# Reading the interface between a minibinder and a YolD-like protein

The starting design is a helical minibinder of 69 residues, modelled with its first two helices against a YolD-like protein from Sinobaca.

Target sequence: MTNSSVQKNNTRQPLVEQDTVFIEQKIEWLEKKRIKHVSSLCLYDDRIESEQHVYYLEDIFDLSYRWSEEQIGFLYVHTVFGIRTFHIHSSPEKFISTFHTLEHL

Starting binder sequence: DSEEEYLRRRFRSSRRYGRRVVRILRRAGSREERERVLRNFLQSFLFQFPDNPALVRAGLRVYRIRMRQ

Backbone model:
Amino acid sequence: MTNSSVQKNNTRQPLVEQDTVFIEQKIEWLEKKRIKHVSSLCLYDDRIESEQHVYYLEDIFDLSYRWSEEQIGFLYVHTVFGIRTFHIHSSPEKFISTFHTLEHL
Amino acid sequence: DSEEEYLRRRFRSSRRYGRRVVRILRRAGSREERERVLRNFLQSFLFQFPDNPALVRAGLRVYRIRMRQ
Repeated sequence: MTNSSVQKNNTRQPLVEQDTVFIEQKIEWLEKKRIKHVSSLCLYDDRIESEQHVYYLEDIFDLSYRWSEEQIGFLYVHTVFGIRTFHIHSSPEKFISTFHTLEHL
Repeated sequence: DSEEEYLRRRFRSSRRYGRRVVRILRRAGSREERERVLRNFLQSFLFQFPDNPALVRAGLRVYRIRMRQ
């Protein structure tokens, strides 16, 4: 595509997204409750963004995963600061294959 | 580059991974940063390839010597 350089601020579309989940346990009104939060990892040409953090590709050794259909699995981002783990409920193969096509490989 | 080729030969089954490690180490600007990168690389490799931690450790030790030159 010829228009990838048109917009440079934070509104640029990611190359690919991976849905992630996490479950928060809270105590409300003397009861334990589970709250499911849905978020995403967004892959750009220089970084992976989560809701709370940015992981620059130059700091990432590799991506790996453990997932099967009908299961919550794991996506592992292996960084110079340690392994970061995300829970996933869909295949990350497109996310990972896109990561491997980037210049920083 | 002879260091990159050494790492590729050593980690033939993960050539892509080895090239990234070399690239990351070349960018490290201080001894402290280099040591952190190597420690976390070892943890990453042991997590992914738990059956061969001695090989990963040996490779990293030799690589540190070569990078010092």

Binder residues Y17, R20, V21 and I24 in helix 1, with V37 and F41 in helix 2, surround the target's F61. Binder R27 forms a salt bridge with target D59. Along helix 2, N40 hydrogen-bonds to the backbone of target V80, S44 hydrogen-bonds to target H78, and F47 lies against target Y76, H78 and I83.

All structures and effects on binding described here come from computation, not from measurement. Each round edits the best design so far, called the parent sequence, and is compared with it. Edits always refer to binder residues.

## 1. Position 36

What does R36M do in helix 2?

It is predicted to be harmless. Methionine touches target F81 just as arginine does, which suggests that this contact needs no positive charge. The parent sequence stays as it is.

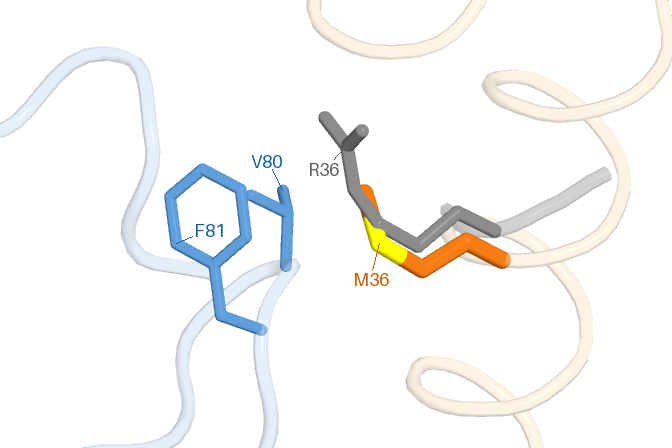
R36M beside target V80 and F81, with the old side chain in gray, the new one in orange and target residues in blue. Here and below, any dashes link polar atoms that lie close in one sampled model; only those that persist from model to model count as bonds in the text.

## 2. Position 41

How does F41M, also in helix 2, affect the design?

Predicted affinity is about the same. Both side chains rest against target F61, so a flexible, nonpolar methionine can apparently stand in for the aromatic ring. The edit is not kept.

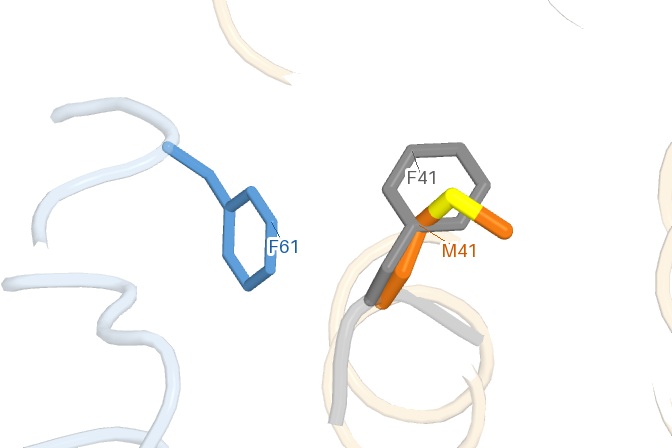
F41M next to target F61.

## 3. Position 23

What follows from R23M in helix 1?

Binding is predicted to be essentially unchanged. Arginine reaches L105, the target's last residue, whereas methionine makes no lasting contact. That peripheral contact seems to contribute little, and the parent sequence keeps R23.

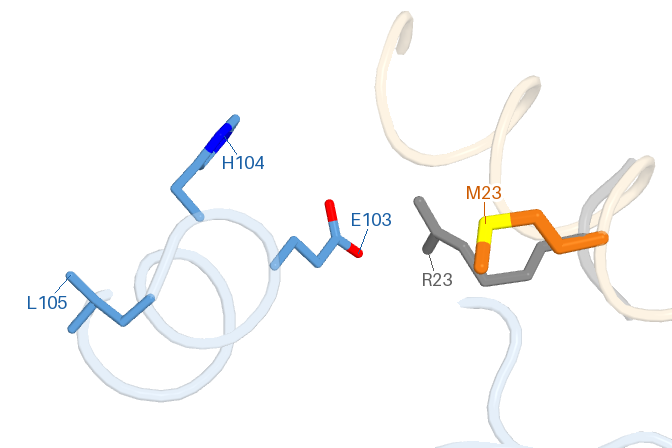
R23M near target E103, H104 and L105.

## 4. Position 47

What is the effect of F47W in helix 2?

The edit is predicted to impair binding and is dropped. Phenylalanine fits against target Y76, H78 and I83, but the tryptophan variant cannot be placed reliably on the target. The larger double ring may be too bulky for this patch.

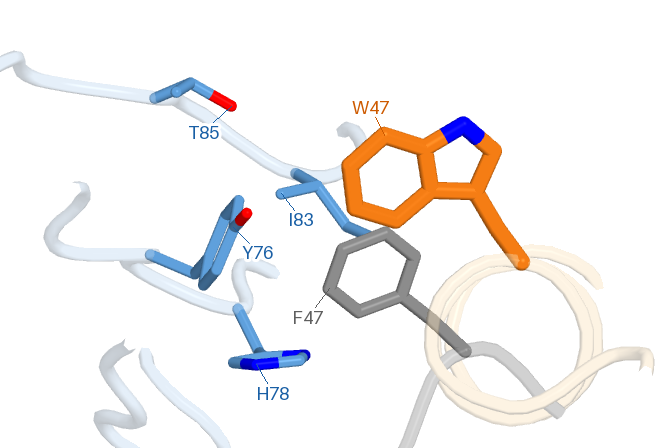
F47W with target Y76, H78, I83 and T85.

## 5. Position 16

How does the binder respond to R16A in helix 1?

The change is predicted to be neutral. Arginine touches target H100, and alanine touches E103 instead. In this design the long, charged side chain appears dispensable, but removing it brings no gain, so R16 stays.

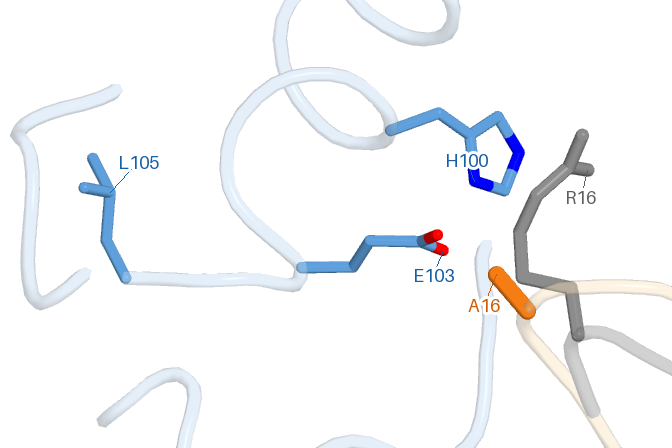
R16A near target H100, E103 and L105.

## 6. Position 24

What happens with I24E in helix 1?

The variant is expected to be a weaker binder. Isoleucine nestles among target E58, F61 and V80, while glutamate leaves the binding mode uncertain. A negative charge probably suits neither the nonpolar F61 and V80 nor the acidic E58 and D59. The edit is discarded.

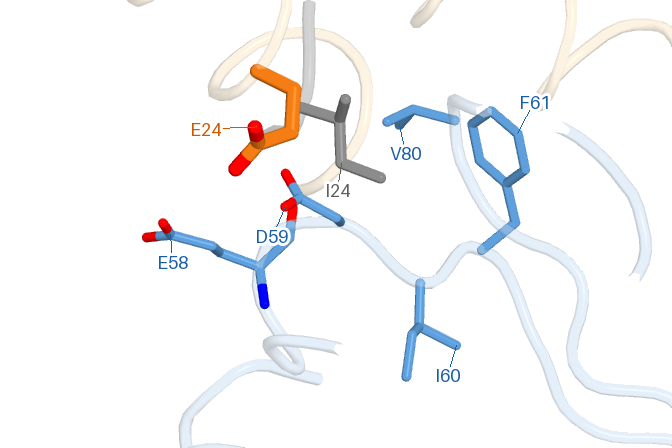
I24E laid onto the earlier design's pose, with target E58, D59, I60, F61 and V80.

## 7. Positions 21 and 62

What comes of pairing V21L in helix 1 with V62I in helix 3?

Together they leave predicted affinity about where it was. Leucine preserves valine's contact with target F61, and binder position 62 has no regular contact with the target in either form. Both edits add a little nonpolar bulk, and neither is carried forward.

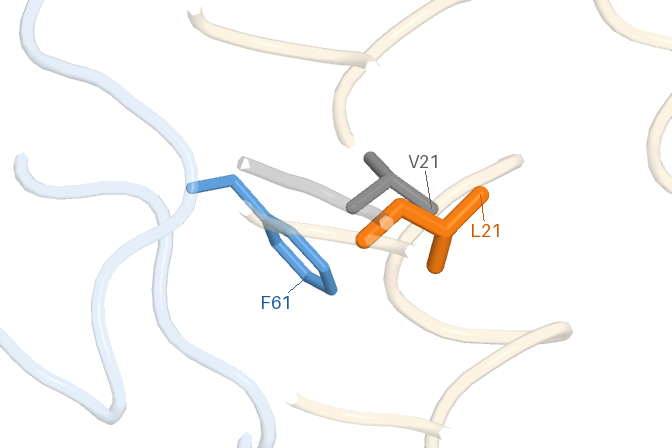
V21L beside target F61.

## 8. Position 18

What does G18I do in helix 1?

It is predicted to improve binding, and this variant becomes the parent sequence. Neither glycine nor isoleucine makes a steady contact with the target, so contacts do not explain the gain. Glycine tends to destabilize helices, and replacing it may firm up helix 1 or its fit within the binder.

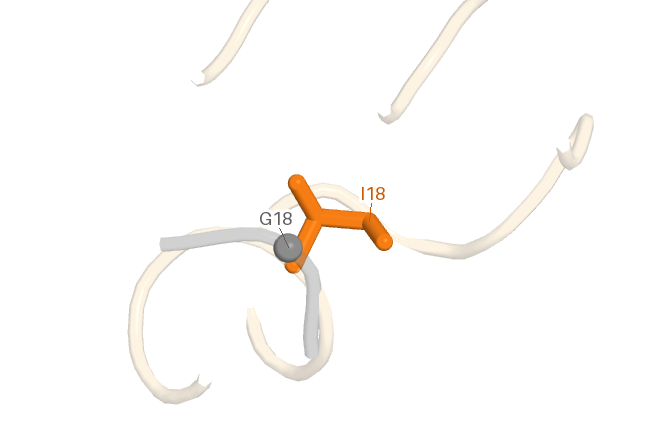
G18I, with no target residue close enough to be drawn.

## 9. Positions 41 and 47

How do F41L and F47Y fare together in helix 2?

Predicted affinity is lower, and both are left behind. Leucine still meets target F61. Tyrosine retains phenylalanine's contacts with target Y76 and I83 but loses H78. That loss may matter, though this round alone cannot divide responsibility between the edits.

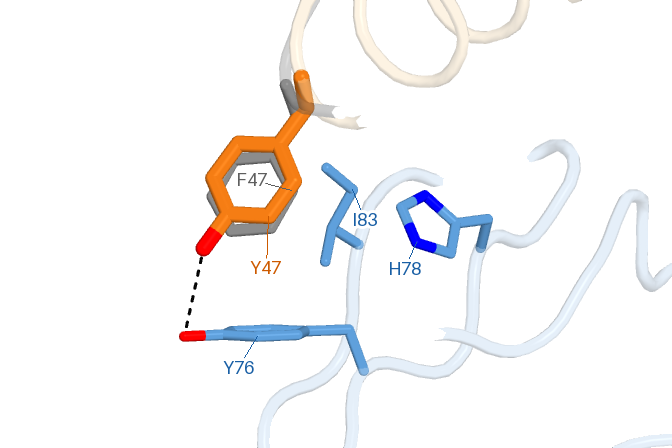
F47Y with target Y76, H78 and I83.

## 10. Position 24

What difference does I24V make?

It is predicted to be harmful. In the parent sequence, isoleucine spans target F61 and V80, but valine, one carbon smaller, reaches only V80. Being nonpolar is apparently not enough here, since the side chain also has to fill the space. I24 stays.

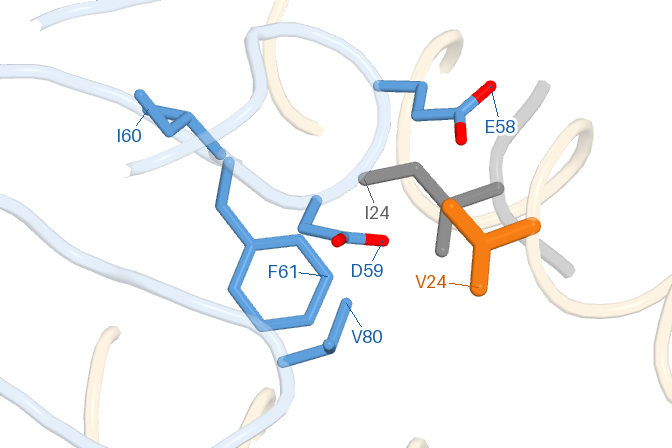
I24V with target E58, D59, I60, F61 and V80.

## 11. Position 47

What does F47Y do by itself?

This variant is expected to bind more weakly and is not kept. Tyrosine touches target Y76, H78 and I83, just as phenylalanine does, so lost contacts are not the explanation. Its hydroxyl may be awkward to accommodate. F47Y could therefore account for the outcome of round 9, although F41L remains untested alone.

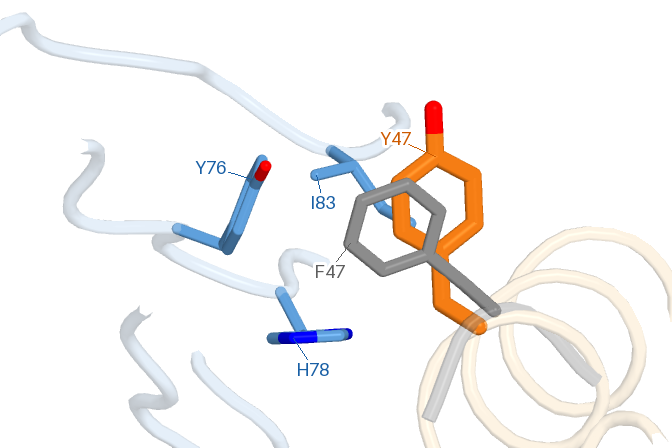
The single edit F47Y beside target Y76, H78 and I83.

## 12. Position 47

And what about F47I?

Isoleucine is predicted to impair binding, so F47 remains. Phenylalanine's fit against target Y76, H78 and I83 gives way to a complex that cannot be modelled with confidence. Taken with the tryptophan and tyrosine results, this suggests a preference for a flat, nonpolar ring of phenylalanine's size.

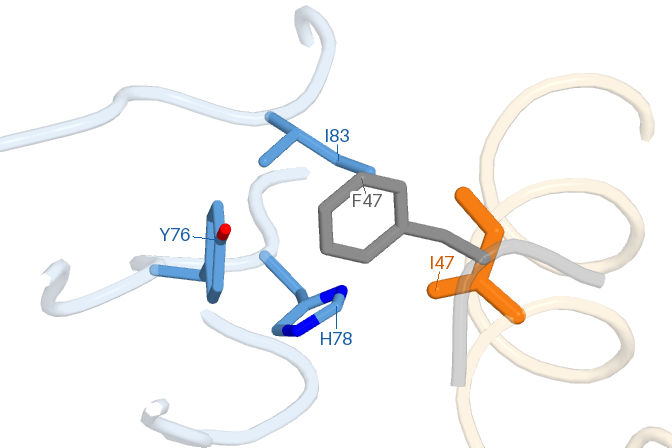
F47I with target Y76, H78 and I83.

## 13. Positions 24 and 36

What is the result of combining I24L with R36K?

The pair is predicted to be harmful and is dropped. In the parent sequence, I24 meets target F61 and V80, and R36 meets target F81, but the variant has no dependable placement. Leucine's different branching is the likelier cause, given that position 24 is sensitive and position 36 accepts methionine. Neither edit is tested separately, however.

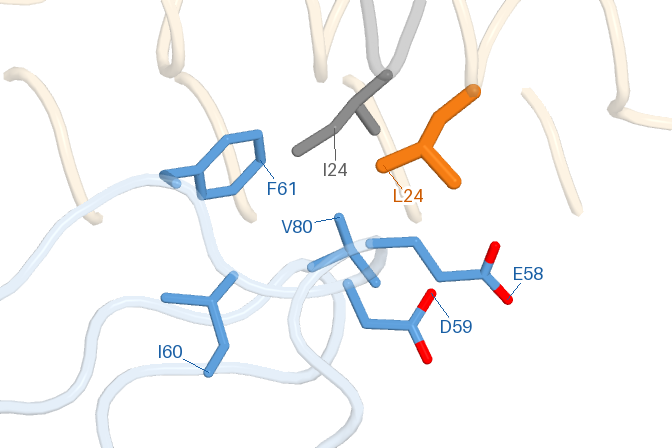
I24L with target E58, D59, I60, F61 and V80.

## 14. Position 44

How does S44P in helix 2 affect binding?

Predicted affinity is much lower, and the edit is rejected. Serine sits against target H78 and hydrogen-bonds to it, while the proline variant has no well-defined position on the target. Proline lacks the hydroxyl and also tends to kink helices, so either effect could contribute.

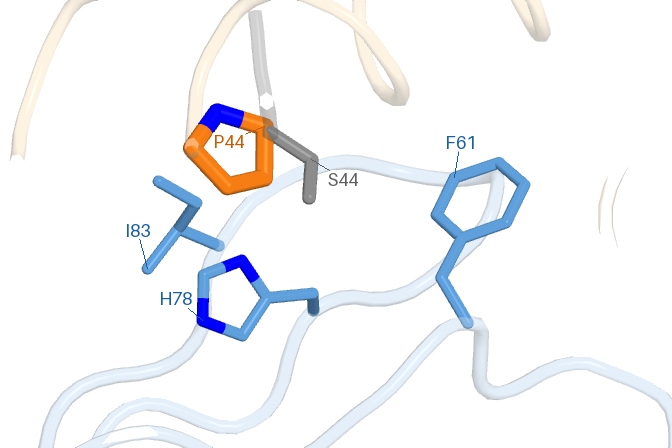
S44P near target F61, H78 and I83.

## 15. Position 20

What does R20N do in helix 1?

It is predicted to improve binding greatly, giving a new parent sequence. In the outgoing parent, arginine hydrogen-bonds to the backbone of target L57 and I60 and touches F99. Asparagine instead lies against target F61 and hydrogen-bonds to its backbone and to E103.

Elsewhere, binder S13 gains a hydrogen bond and R16 a salt bridge, both with target D62. Binder V37 loses target F61, and Q48 loses target S64 and H78. The shorter amide may let helix 1 settle more favorably along the strand carrying F61 and D62.

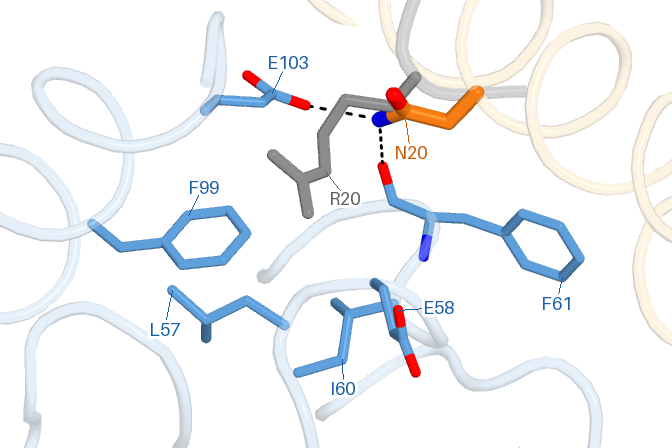
R20N with target L57, E58, I60, F61, F99 and E103.

## 16. Position 13

What is the consequence of S13A in helix 1?

The variant is expected to be a far weaker binder, so S13 stays. Alanine cannot make serine's hydrogen bond to target D62 and falls out of contact. Binder R16 also loses its salt bridge with D62, and Y17 its hydrogen bond to target H78, although V37 regains target F61. The small hydroxyl seems to anchor a wider polar network.

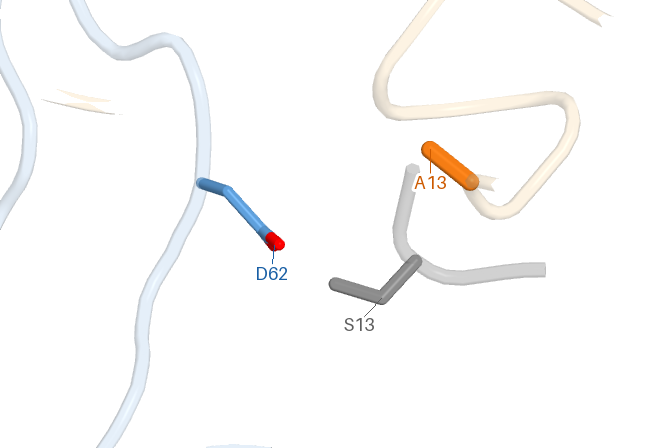
S13A next to target D62.

## 17. Positions 21 and 41

How does the design fare with V21I and F41S?

The combination is predicted to impair binding severely and is discarded. Both positions still touch target F61, so the contact partners do not explain the drop. Small, polar serine probably covers that ring poorly, whereas nonpolar methionine is tolerated in round 2. A contribution from V21I cannot be excluded.

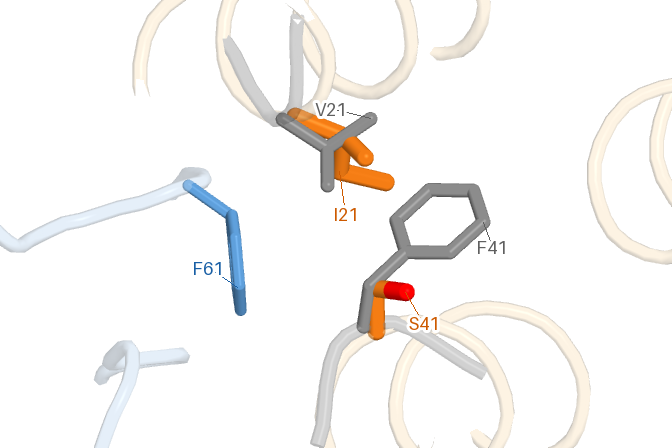
V21I and F41S around target F61.

## 18. Positions 12 and 17

What do R12A and Y17M do together in helix 1?

Predicted affinity is higher, and both edits enter the parent sequence. Position 12 has no stable target contact before or after. Methionine keeps tyrosine's contacts with target F61 and D62 but gives up H78, including the hydrogen bond.

Meanwhile, binder R9 gains a salt bridge with target E93, V37 regains target F61, and Q48 returns to target H78. A slimmer side chain at position 17 may let both helices settle, but neither edit can be credited alone.

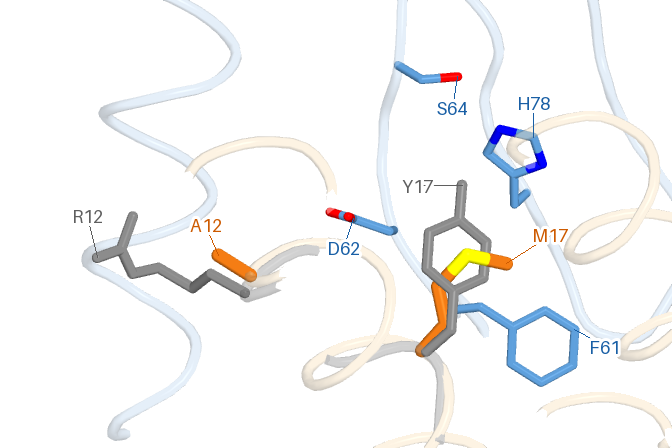
Y17M and R12A, with target F61, D62, S64 and H78.

## What this target wants from a binder

The best design overall carries R12A, Y17M, G18I and R20N. It is expected to be a much stronger binder than the starting design, and its interface is modelled with confidence.

Final binder sequence: DSEEEYLRRRFASSRRMIRNVVRILRRAGSREERERVLRNFLQSFLFQFPDNPALVRAGLRVYRIRMRQ

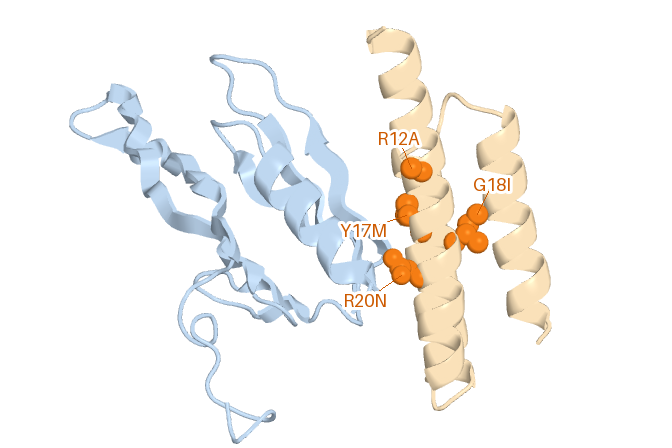
The whole final complex, with the target in pale blue, the binder in pale orange and side chains that differ from the start as orange spheres.

The predictions favor a nonpolar cradle for target F61, built from binder M17, V21, I24, V37 and F41. Position 24 does best with isoleucine, which reaches both F61 and V80, while position 41 also accepts methionine. At position 47, against target Y76, H78 and I83, phenylalanine outperforms every replacement tried.

Around these patches, the predictions favor short polar side chains: binder S13 for target D62, N20 for the F61 backbone and E103, and S44 for H78. Binder N40 and Q48 add hydrogen bonds to the target's V80 backbone and S64. Binder arginines 9, 16, 19 and 27 pair with the target's acidic residues, though these salt bridges are not tested individually. Away from the interface, isoleucine is preferred to glycine at position 18.

The predictions argue against glutamate or valine at position 24, alanine at 13, proline at 44, and tryptophan, tyrosine or isoleucine at 47. Leucine at 24 and serine at 41 also look risky, although each is seen only alongside another edit.